Binding of a nanobody to a NUDIX hydrolase from Hyphomicrobiales

Target: MSRKDKKKRPADTQHQVGALPVRERDGRLEVCLITTRETSRWSIPKGWPMKGRNDWEAARIEAEQEAGLVGTVGKKPCGSFIYWKRRAEHFDLVEVCVYPLRVNATLPTWKEIGQRQVRWVLPADAALVVEEPGLSSLLQSMKP

Starting nanobody, numbered sequentially along the chain: EVQLVESGGGLVQAGGSLRLSCVASGITISRAFMAWYRQPPGNERDWVATILLDIEEYADSVKGRFTVSRDNAKNTLYLQMNSLEPEDTATYYCWDAYNNIWGQGTLVTVSS

Backbone model:
Amino acid sequence: MSRKDKKKRPADTQHQVGALPVRERDGRLEVCLITTRETSRWSIPKGWPMKGRNDWEAARIEAEQEAGLVGTVGKKPCGSFIYWKRRAEHFDLVEVCVYPLRVNATLPTWKEIGQRQVRWVLPADAALVVEEPGLSSLLQSMKP
Amino acid sequence: EVQLVESGGGLVQAGGSLRLSCVASGITISRAFMAWYRQPPGNERDWVATILLDIEEYADSVKGRFTVSRDNAKNTLYLQMNSLEPEDTATYYCWDAYNNIWGQGTLVTVSS
């Protein structure tokens, strides 16, 4: 009993990478959110680390594959958040290390086009619609 | 109240250098999405450089000659301008993207 509970503590936390996509449009700073495929919850592009690639590079690739975003990714994290990922018989605790992505373009087609909604919103609005408290806090912290 | 105050402009000969400063108040510059723009006389405002955390981006016309940076202790954004050309003549503005606040600008004149 207690050993299984201890296996679900932070020491067993899985690692993901995410991109916080940022652009300027009409004198406004915007961030890009996408929906998760199964639950249609608003989040940022994220995924597992990639063999042979730095984490910031993996985050850039996830943003391109999931949302069609092209830009310059920062090599230093701008924050992190945790969430519970549902599995068949348990939940995994996942920590997402977040890298800023200055978006310069959106591709006309990309790997997951049509599988997710993609939406540009103000950071304050983004903070209200995402469900993970840590992601909401990260988005609020964009207010300088 | 958010305020941005640019300084450091002036008259400089072609090939010279200047460093512009943008002192910020009401925001913390270390995490801010900031940019430099310039408005040549009689023309529209053009993007020059952007800084967001460790990301720096530059317009093609200034790449390799200009460097954006910040001093978090002084809450100040800088634009180091080297190898200045007459076409760099403009009023330079700093900009805080989150609040959409501009400074009043500082004039740079590059003579031939």
């Amino acid at each position: 009993m207690s050993r299984k509970d201890k296996k679900k503590r932070p020491a067993d936390t899985q690692h993901q990478v995410g991109a916080l996509p940022v652009r300027e449009r009409d004198g406004r700073l915007e961030v890009c959110l996408i929906t998760t495929r199964e639950t249609s919850r608003w989040s940022i592009p994220k995924g597992w680390p990639m063999k042979g690639r730095n984490d910031w590079e993996a985050a850039r690739i996830e943003a391109e594959q999931e949302a069609g975003l092209v830009g310059t990714v920062g090599k230093k994290p701008c924050g992190s958040f945790i969430y519970w990922k549902r599995r068949a018989e348990h939940f995994d605790l996942v920590e997402v290390c977040v890298y800023p992505l200055r978006v310069n373009a959106t591709l006309p087609t990309w790997k997951e086009i049509g599988q997710r909604q993609v939406r540009w919103v103000l950071p304050a609005d983004a903070a209200l619609v995402v469900e993970e408290p840590g992601l909401s806090s990260l988005l609020q912290s964009m207010k300088p | 109240e958010v305020q941005l105050v640019e300084s450091g402009g002036g008259l400089v000969q072609a090939g010279g250098s200047l460093r512009l400063s943008c002192v910020a108040s009401g925001i913390t510059i270390s995490r801010a999405f900031m940019a430099w723009y310039r408005q040549p006389p009689g023309n529209e405002r053009d993007w020059v450089a952007t800084i967001l955390l460790d990301i720096e981006e530059y317009a093609d016309s200034v790449k390799g000659r200009f460097t954006v940076s910040r001093d978090n202790a002084k809450n100040t954004l800088y634009l180091q301008m080297n190898s200045l050309e007459p076409e760099d003549t403009a009023t330079y503005y700093c900009w805080d993207a989150y609040n959409n606040i501009w400074g009043q600008g500082t004039l740079v004149t590059v003579s031939s």

Nothing was measured in a laboratory; every structure and outcome was a computed prediction.

1. The first step changed the binder's glycine 26 to alanine, leucine 52 to glycine and tyrosine 98 to glutamate. On the target, Gly26 had grazed Pro144, Leu52 had touched Val22, and Tyr98, in CDR3, had lain against Leu29, Pro123, Met142, Lys143 and Pro144. The variant was predicted to be a far worse binder than the start, which remained the running best. No reliable pose emerged. A charge on that largely nonpolar patch was a plausible cause, though not an isolated one.

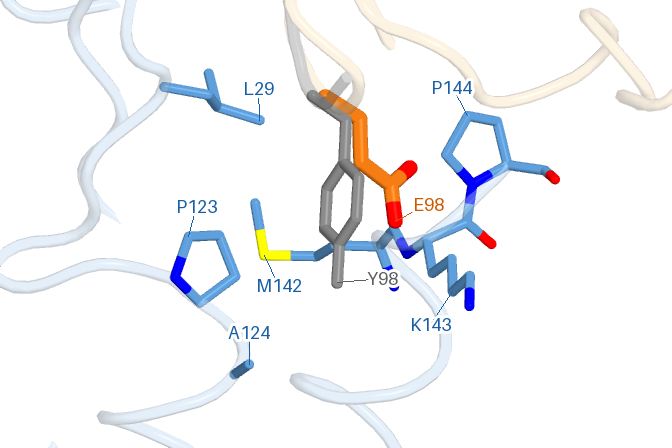
Tyrosine 98 to glutamate, overlaid on the earlier pose near target Leu29, Pro123 and Met142, with the old side chain gray, the new orange and the target blue. Throughout, dashed lines are the polar contacts of just the one model drawn; the description keeps to bonds found in a majority of the models.

2. This step changed threonine 28 to arginine, phenylalanine 33 to leucine and alanine 97 to valine. In CDR1, Thr28 had brushed target Pro144 and Phe33 had covered target Val22, Leu29 and Arg102; Ala97 had also met Leu29. Modelling indicated severely impaired binding, and the swaps were dropped. Without a dependable pose, the contacts offered no explanation.

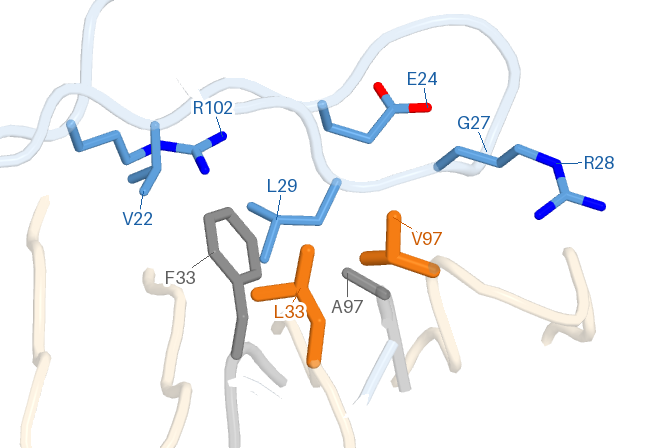
Phenylalanine 33 to leucine and alanine 97 to valine, near target Val22, Leu29 and Arg102.

3. Phenylalanine 33 to serine was combined with leucine 53 to methionine and asparagine 99 to aspartate. Phe33 had rested on the target's Val22, Leu29 and Arg102, Leu53 on its Cys78 and Pro100, and Asn99 lightly on its Pro144. With these swaps, the binder was expected to bind far less avidly, and none was kept. The placement was uncertain, leaving the responsible swap unidentified.

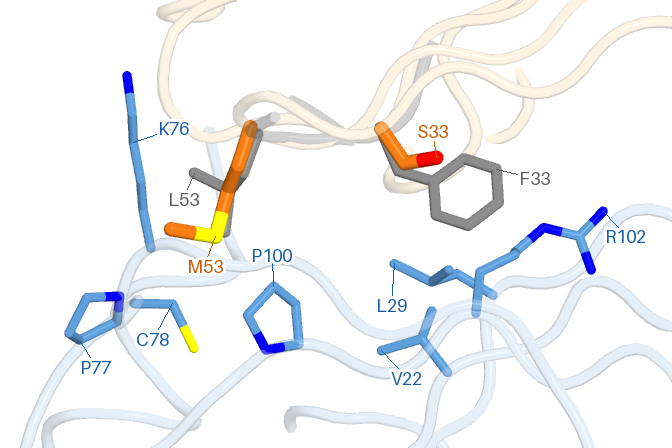
Phenylalanine 33 to serine and leucine 53 to methionine, overlaid on the earlier pose near target Val22, Leu29, Cys78 and Pro100.

4. Three swaps fell in CDR3: tryptophan 95 to lysine, tyrosine 98 to tryptophan and asparagine 99 to tyrosine. Trp95 had leaned on target Glu24 and Gly27, Tyr98 had covered the patch around target Pro123, and Asn99 had skimmed target Pro144. The variant was a better predicted binder and became the running best. Lys95 formed a salt bridge with target Glu24 and a hydrogen bond to the backbone of target Gly27. Trp98 kept the patch and added a backbone hydrogen bond to target Arg28, Tyr99 settled on target Pro144, and Ala97 paired backbones with target Leu29. Charge complementarity and a better seated loop probably helped, but the credit was shared.

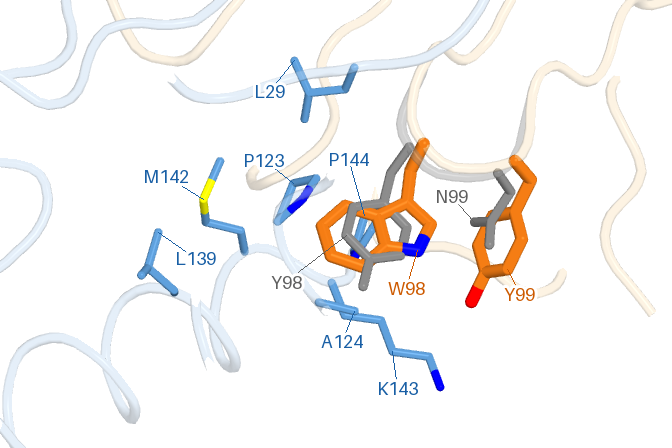
Tyrosine 98 to tryptophan and asparagine 99 to tyrosine, near target Leu29, Pro123, Met142 and Pro144.

5. The next step changed isoleucine 27 to tryptophan, leucine 53 to isoleucine and aspartate 96 to serine. Ile27 had touched target Pro144, Leu53 target Pro100, and Asp96, faintly, target Gly27 and Pro144. Predicted binding was greatly impaired, and the running best stood. Trp27 still met Pro144 and Ile53 added target Lys76 and Cys78, but Ser96 made no lasting contact. The binder's Arg31 lost its hydrogen bond to target Ser141 and its Ala32 left Pro144, suggesting that CDR1 had been displaced.

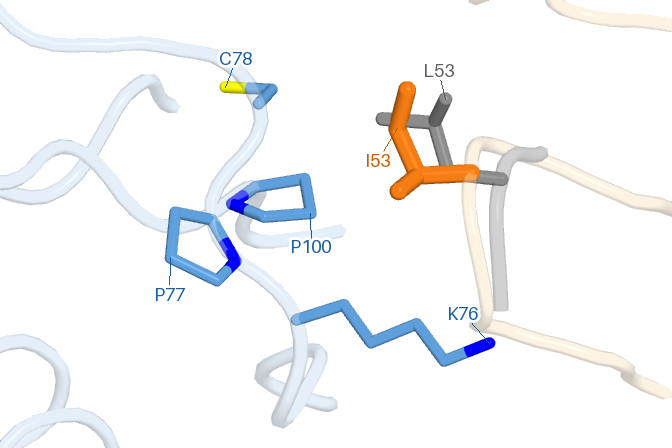
Leucine 53 to isoleucine, near target Lys76, Cys78 and Pro100.

6. Three side chains were enlarged: phenylalanine 33 to tryptophan, leucine 53 to phenylalanine and lysine 95 to arginine. Phe33 had spanned the target's Val22, Leu29 and Arg102, Leu53 had met its Pro100, and Lys95 had bonded to its Glu24 and Gly27. The binder was expected to bind much less avidly, so the swaps were discarded. Arg95 kept both bonds and Phe53 added target Cys78, but Trp33 retained only target Leu29, and Ala97 lost its backbone bond there. The combined bulk may have unseated the loops.

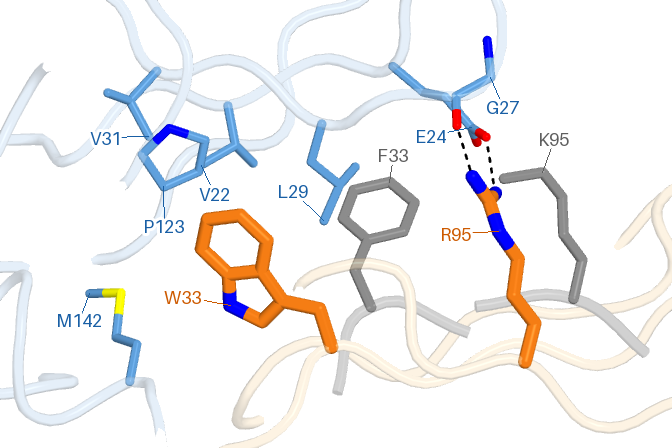
Phenylalanine 33 to tryptophan and lysine 95 to arginine, near target Val22, Glu24, Gly27 and Leu29.

7. Arginine 31 to phenylalanine accompanied phenylalanine 33 to aspartate. Arg31 had hydrogen-bonded to the backbone of target Ser141 and Lys143, and Phe33 had lain across target Val22, Leu29 and Arg102. The variant was a far worse binder in the prediction and was set aside. No trustworthy pose was found. Phenylalanine could not donate the arginine's bonds, and aspartate would have brought charge to a greasy surface; either might have mattered.

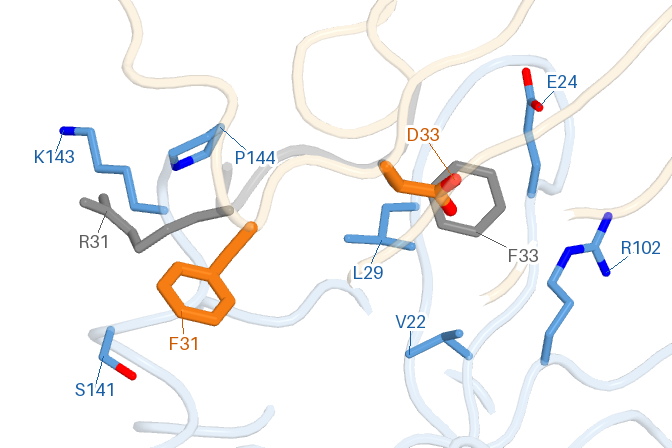
Arginine 31 to phenylalanine and phenylalanine 33 to aspartate, overlaid on the earlier pose near target Val22, Leu29, Ser141 and Lys143.

8. This step changed threonine 28 to glycine and arginine 31 to lysine. Thr28 had only grazed target Pro144, while Arg31 had bonded to the backbone of target Ser141 and Lys143. Modelling indicated improved binding, and the pair entered the running best. Gly28 still grazed Pro144 and Lys31 made the same bonds, so the contacts did not explain the gain. Glycine may have let CDR1 relax, or lysine may have fitted more easily.

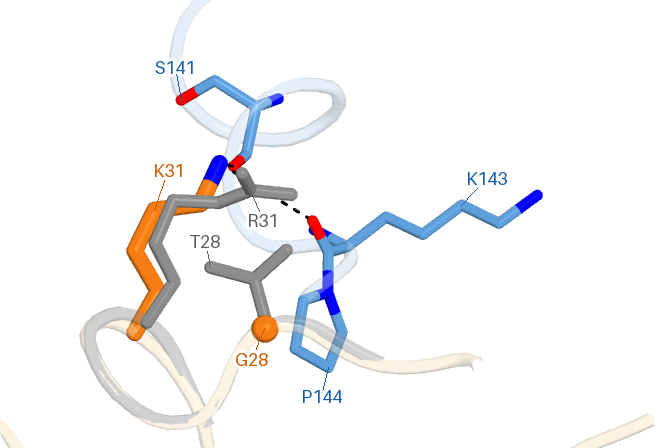
Arginine 31 to lysine and threonine 28 to glycine, near target Ser141, Lys143 and Pro144.

9. The swaps were glycine 28 to arginine, phenylalanine 33 to serine and tryptophan 98 to tyrosine. Gly28 had lain at the rim by target Pro144, Phe33 on target Val22, Leu29 and Arg102, and Trp98 on the target's Pro123 patch. The binder was expected to bind about as before, and the running best was retained. Ser33 touched only target Leu29, which Tyr98 released while holding the remaining patch. Lys31 and Tyr99 gained contacts with target Pro144 and Lys143 respectively, perhaps compensating. A ring at position 33 thus appeared dispensable in this setting.

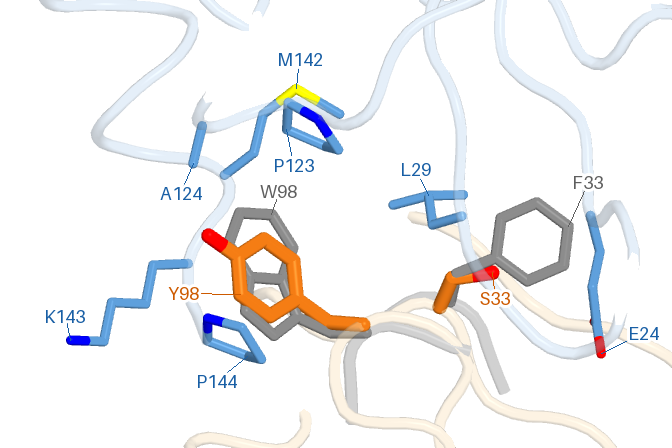
Tryptophan 98 to tyrosine and phenylalanine 33 to serine, near target Leu29, Pro123 and Met142.

10. A single swap in CDR2 changed leucine 52 to tryptophan. The leucine had scarcely reached target Val22. The variant was predicted to be a better binder and became the running best. Trp52 lay against both Val22 and Pro100 of the target; elsewhere, Lys31 gained target Pro144 and Trp98 released target Leu29. The broad indole probably covered nonpolar strand surface that leucine had left open.

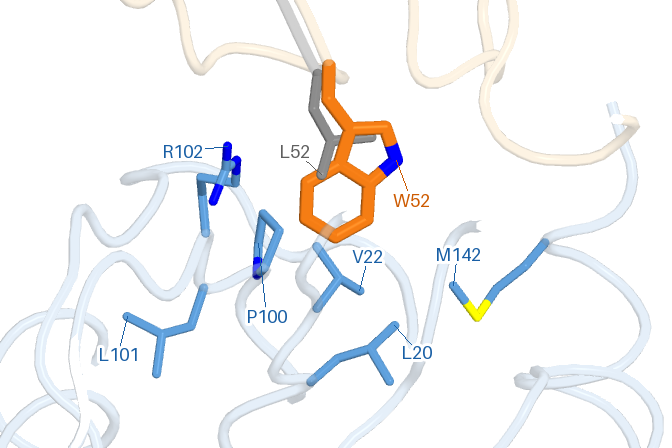
Leucine 52 to tryptophan, near target Leu20, Val22 and Pro100.

11. This step changed leucine 53 to methionine, glutamate 57 to aspartate and tyrosine 99 to valine. Leu53 had touched target Pro100, Glu57 had made a salt bridge with target Arg102 and a hydrogen bond to target Asn104, and Tyr99 had brushed target Arg28 and Lys143. Computed binding was impaired, and the swaps were dropped. Met53 added target Cys78, and the shorter Asp57 kept the salt bridge but missed Asn104. Val99 and Lys31 both lost their links to target Lys143. Several small losses may have added up.

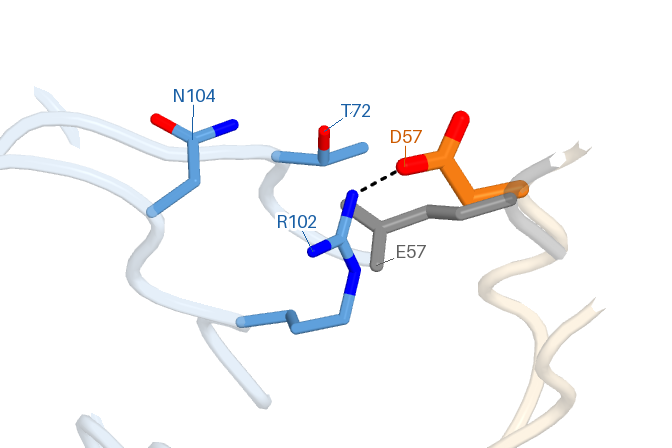
Glutamate 57 to aspartate, near target Thr72, Arg102 and Asn104.

12. Lysine 31 to threonine was joined by tryptophan 98 to aspartate and asparagine 100 to glutamine. Lys31 had bonded to the backbone of target Ser141 and Lys143, Trp98 had covered target Pro123 and Met142 through Pro144, and Asn100 had rested on target Gly27 and Arg28. The binder was expected to bind far less avidly, and nothing was carried forward. The pose was unresolved. As in step 1, an acid had replaced the ring at position 98, a likely cost, and threonine was probably too short for the lysine's bonds.

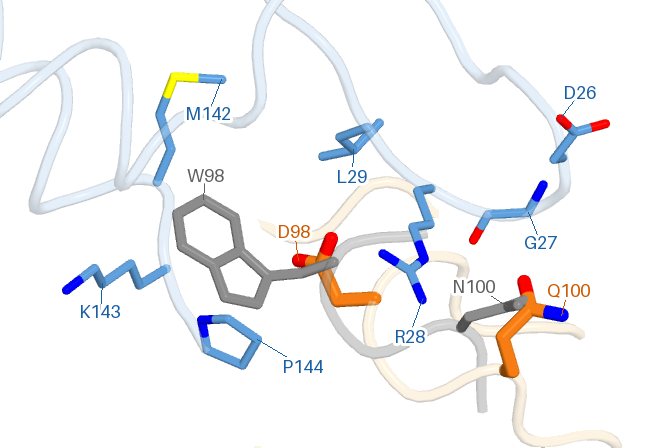
Tryptophan 98 to aspartate and asparagine 100 to glutamine, near target Gly27, Arg28, Met142 and Pro144.

13. Alanine 97 to phenylalanine was tried alone. The alanine had touched target Glu24 and Leu29, sharing a backbone hydrogen bond with the latter. The variant was about as good a predicted binder as the running best, which stayed. Phe97 kept those contacts and added target Gly27, but Lys95 lost its salt bridge to target Glu24. Gain and loss may have cancelled.

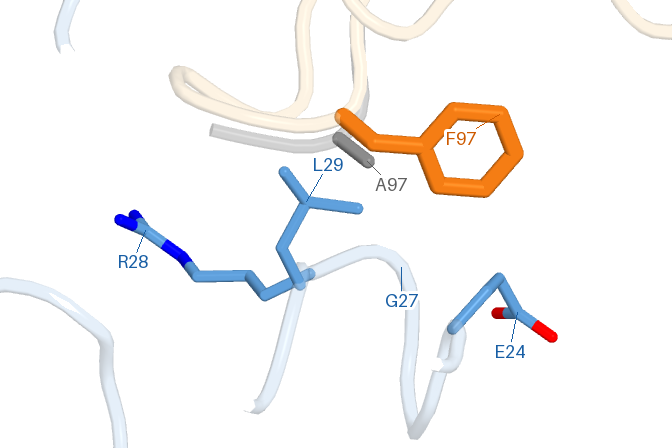
Alanine 97 to phenylalanine, near target Glu24, Gly27 and Leu29.

14. This step changed glycine 28 to glutamate and aspartate 96 to asparagine. Both old residues had grazed target Pro144, and Asp96 also target Gly27. Modelling indicated strongly impaired binding, and both swaps were rejected. Glu28 had no stable contact. Asn96 bonded to the backbone of target Pro144, but Ala97 and Trp98 lost their backbone bonds to target Leu29 and Arg28. Asp96, also replaced in step 5, may have held CDR3 in shape, although it was never changed alone.

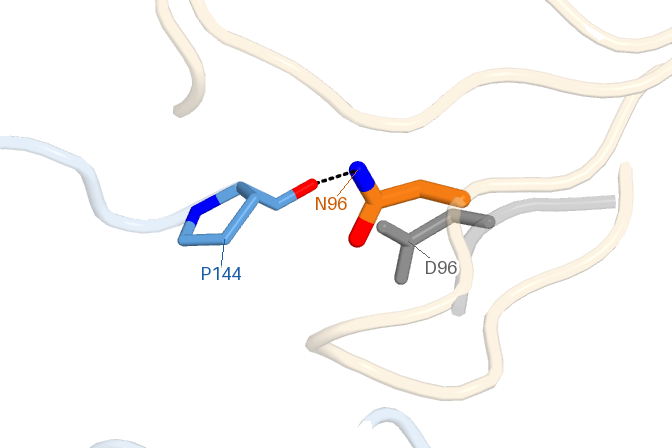
Aspartate 96 to asparagine, near target Pro144.

15. The sole swap was glutamate 57 to leucine. The glutamate had paired with target Arg102 and hydrogen-bonded to target Asn104. The binder was expected to bind much as before, so the running best was unchanged. Leu57 lay against target Thr72 and Arg102. Nonpolar contact apparently substituted for the polar bonds, suggesting that the lost Asn104 bond alone had not explained step 11.

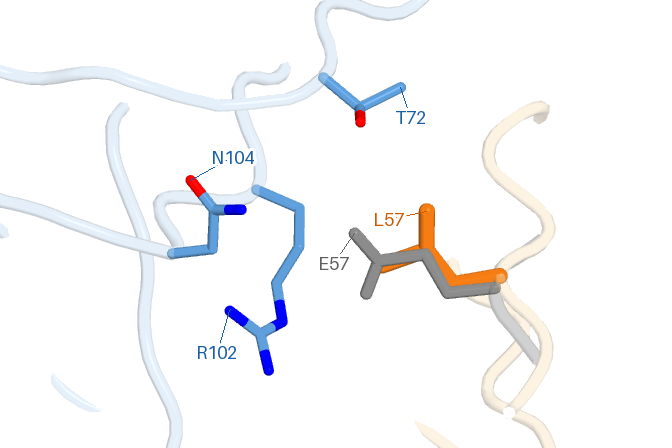
Glutamate 57 to leucine, near target Thr72, Arg102 and Asn104.

16. Aspartate 54 to lysine was paired with glutamate 57 to glutamine. Asp54 had nestled against target Gly74 and Lys76, bonding to the backbone of target Lys75 and Lys76; Glu57 had engaged target Arg102 and Asn104. The variant was predicted to be a far worse binder and was discarded. No credible pose remained. Since position 57 had tolerated losing its charge, suspicion fell on Lys54, which could not accept backbone hydrogen bonds and would have faced two target lysines.

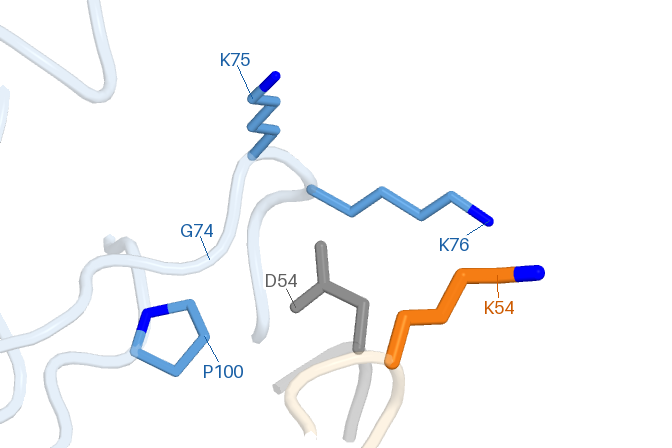
Aspartate 54 to lysine, overlaid on the earlier pose near target Gly74, Lys75 and Lys76.

17. This step changed isoleucine 27 to leucine. The isoleucine had rested on target Pro144. Computed binding was essentially unaltered, and the swap was not adopted. Leu27 made the same contact, and Tyr99 also reached Pro144. Either aliphatic isomer seemed to suit the proline ring.

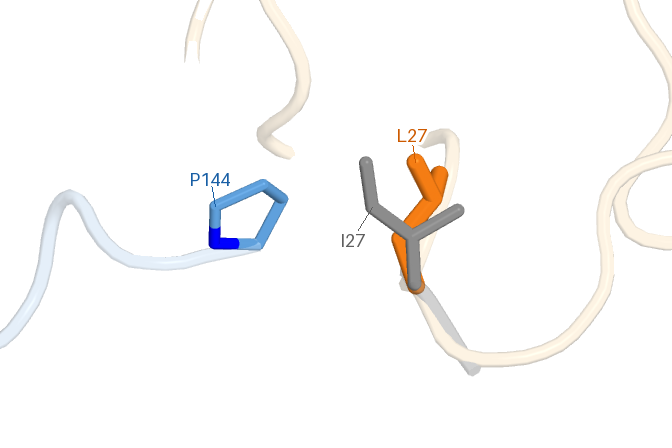
Isoleucine 27 to leucine, near target Pro144.

The best design overall came from step 10 and carried Gly28, Lys31, Trp52, Lys95, Trp98 and Tyr99. It was predicted to bind far better than the start, with a confidently modelled interface.

Final nanobody: EVQLVESGGGLVQAGGSLRLSCVASGIGISKAFMAWYRQPPGNERDWVATIWLDIEEYADSVKGRFTVSRDNAKNTLYLQMNSLEPEDTATYYCKDAWYNIWGQGTLVTVSS

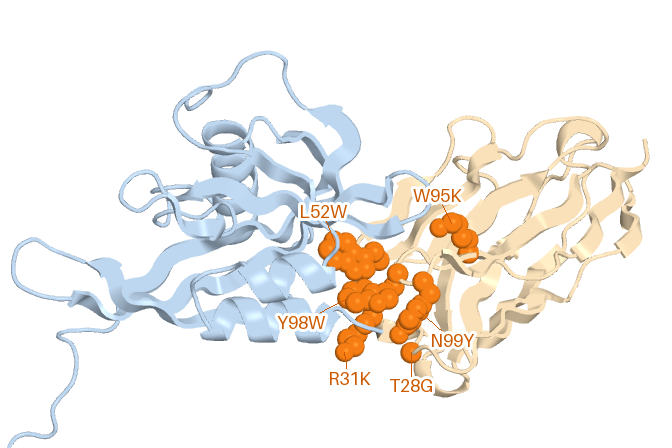
The final complex, with the target pale blue, the binder pale orange and the side chains differing from the start as orange spheres.

The predictions favored an aromatic ring at binder position 98, over target Pro123 and Met142 through Pro144, and tryptophan at 52, over target Val22 and Pro100. Binder Ile55 stayed against the neighboring strands throughout, untested. Around this nonpolar core, they favored lysine at 31 for the backbone of target Ser141 and Lys143, aspartate at 54 for the backbone of target Lys75 and Lys76, and lysine at 95 near target Glu24, with CDR3 backbone bonds to target Arg28 and Leu29. Binder positions 27, 57 and 97 each accepted a nonpolar alternative, and 33 accepted serine in one combination. The swaps to avoid, all judged only in combinations, were an acid at 98 or 33, lysine at 54, loss of the long donor at 31, and replacement of Leu53 or Asp96.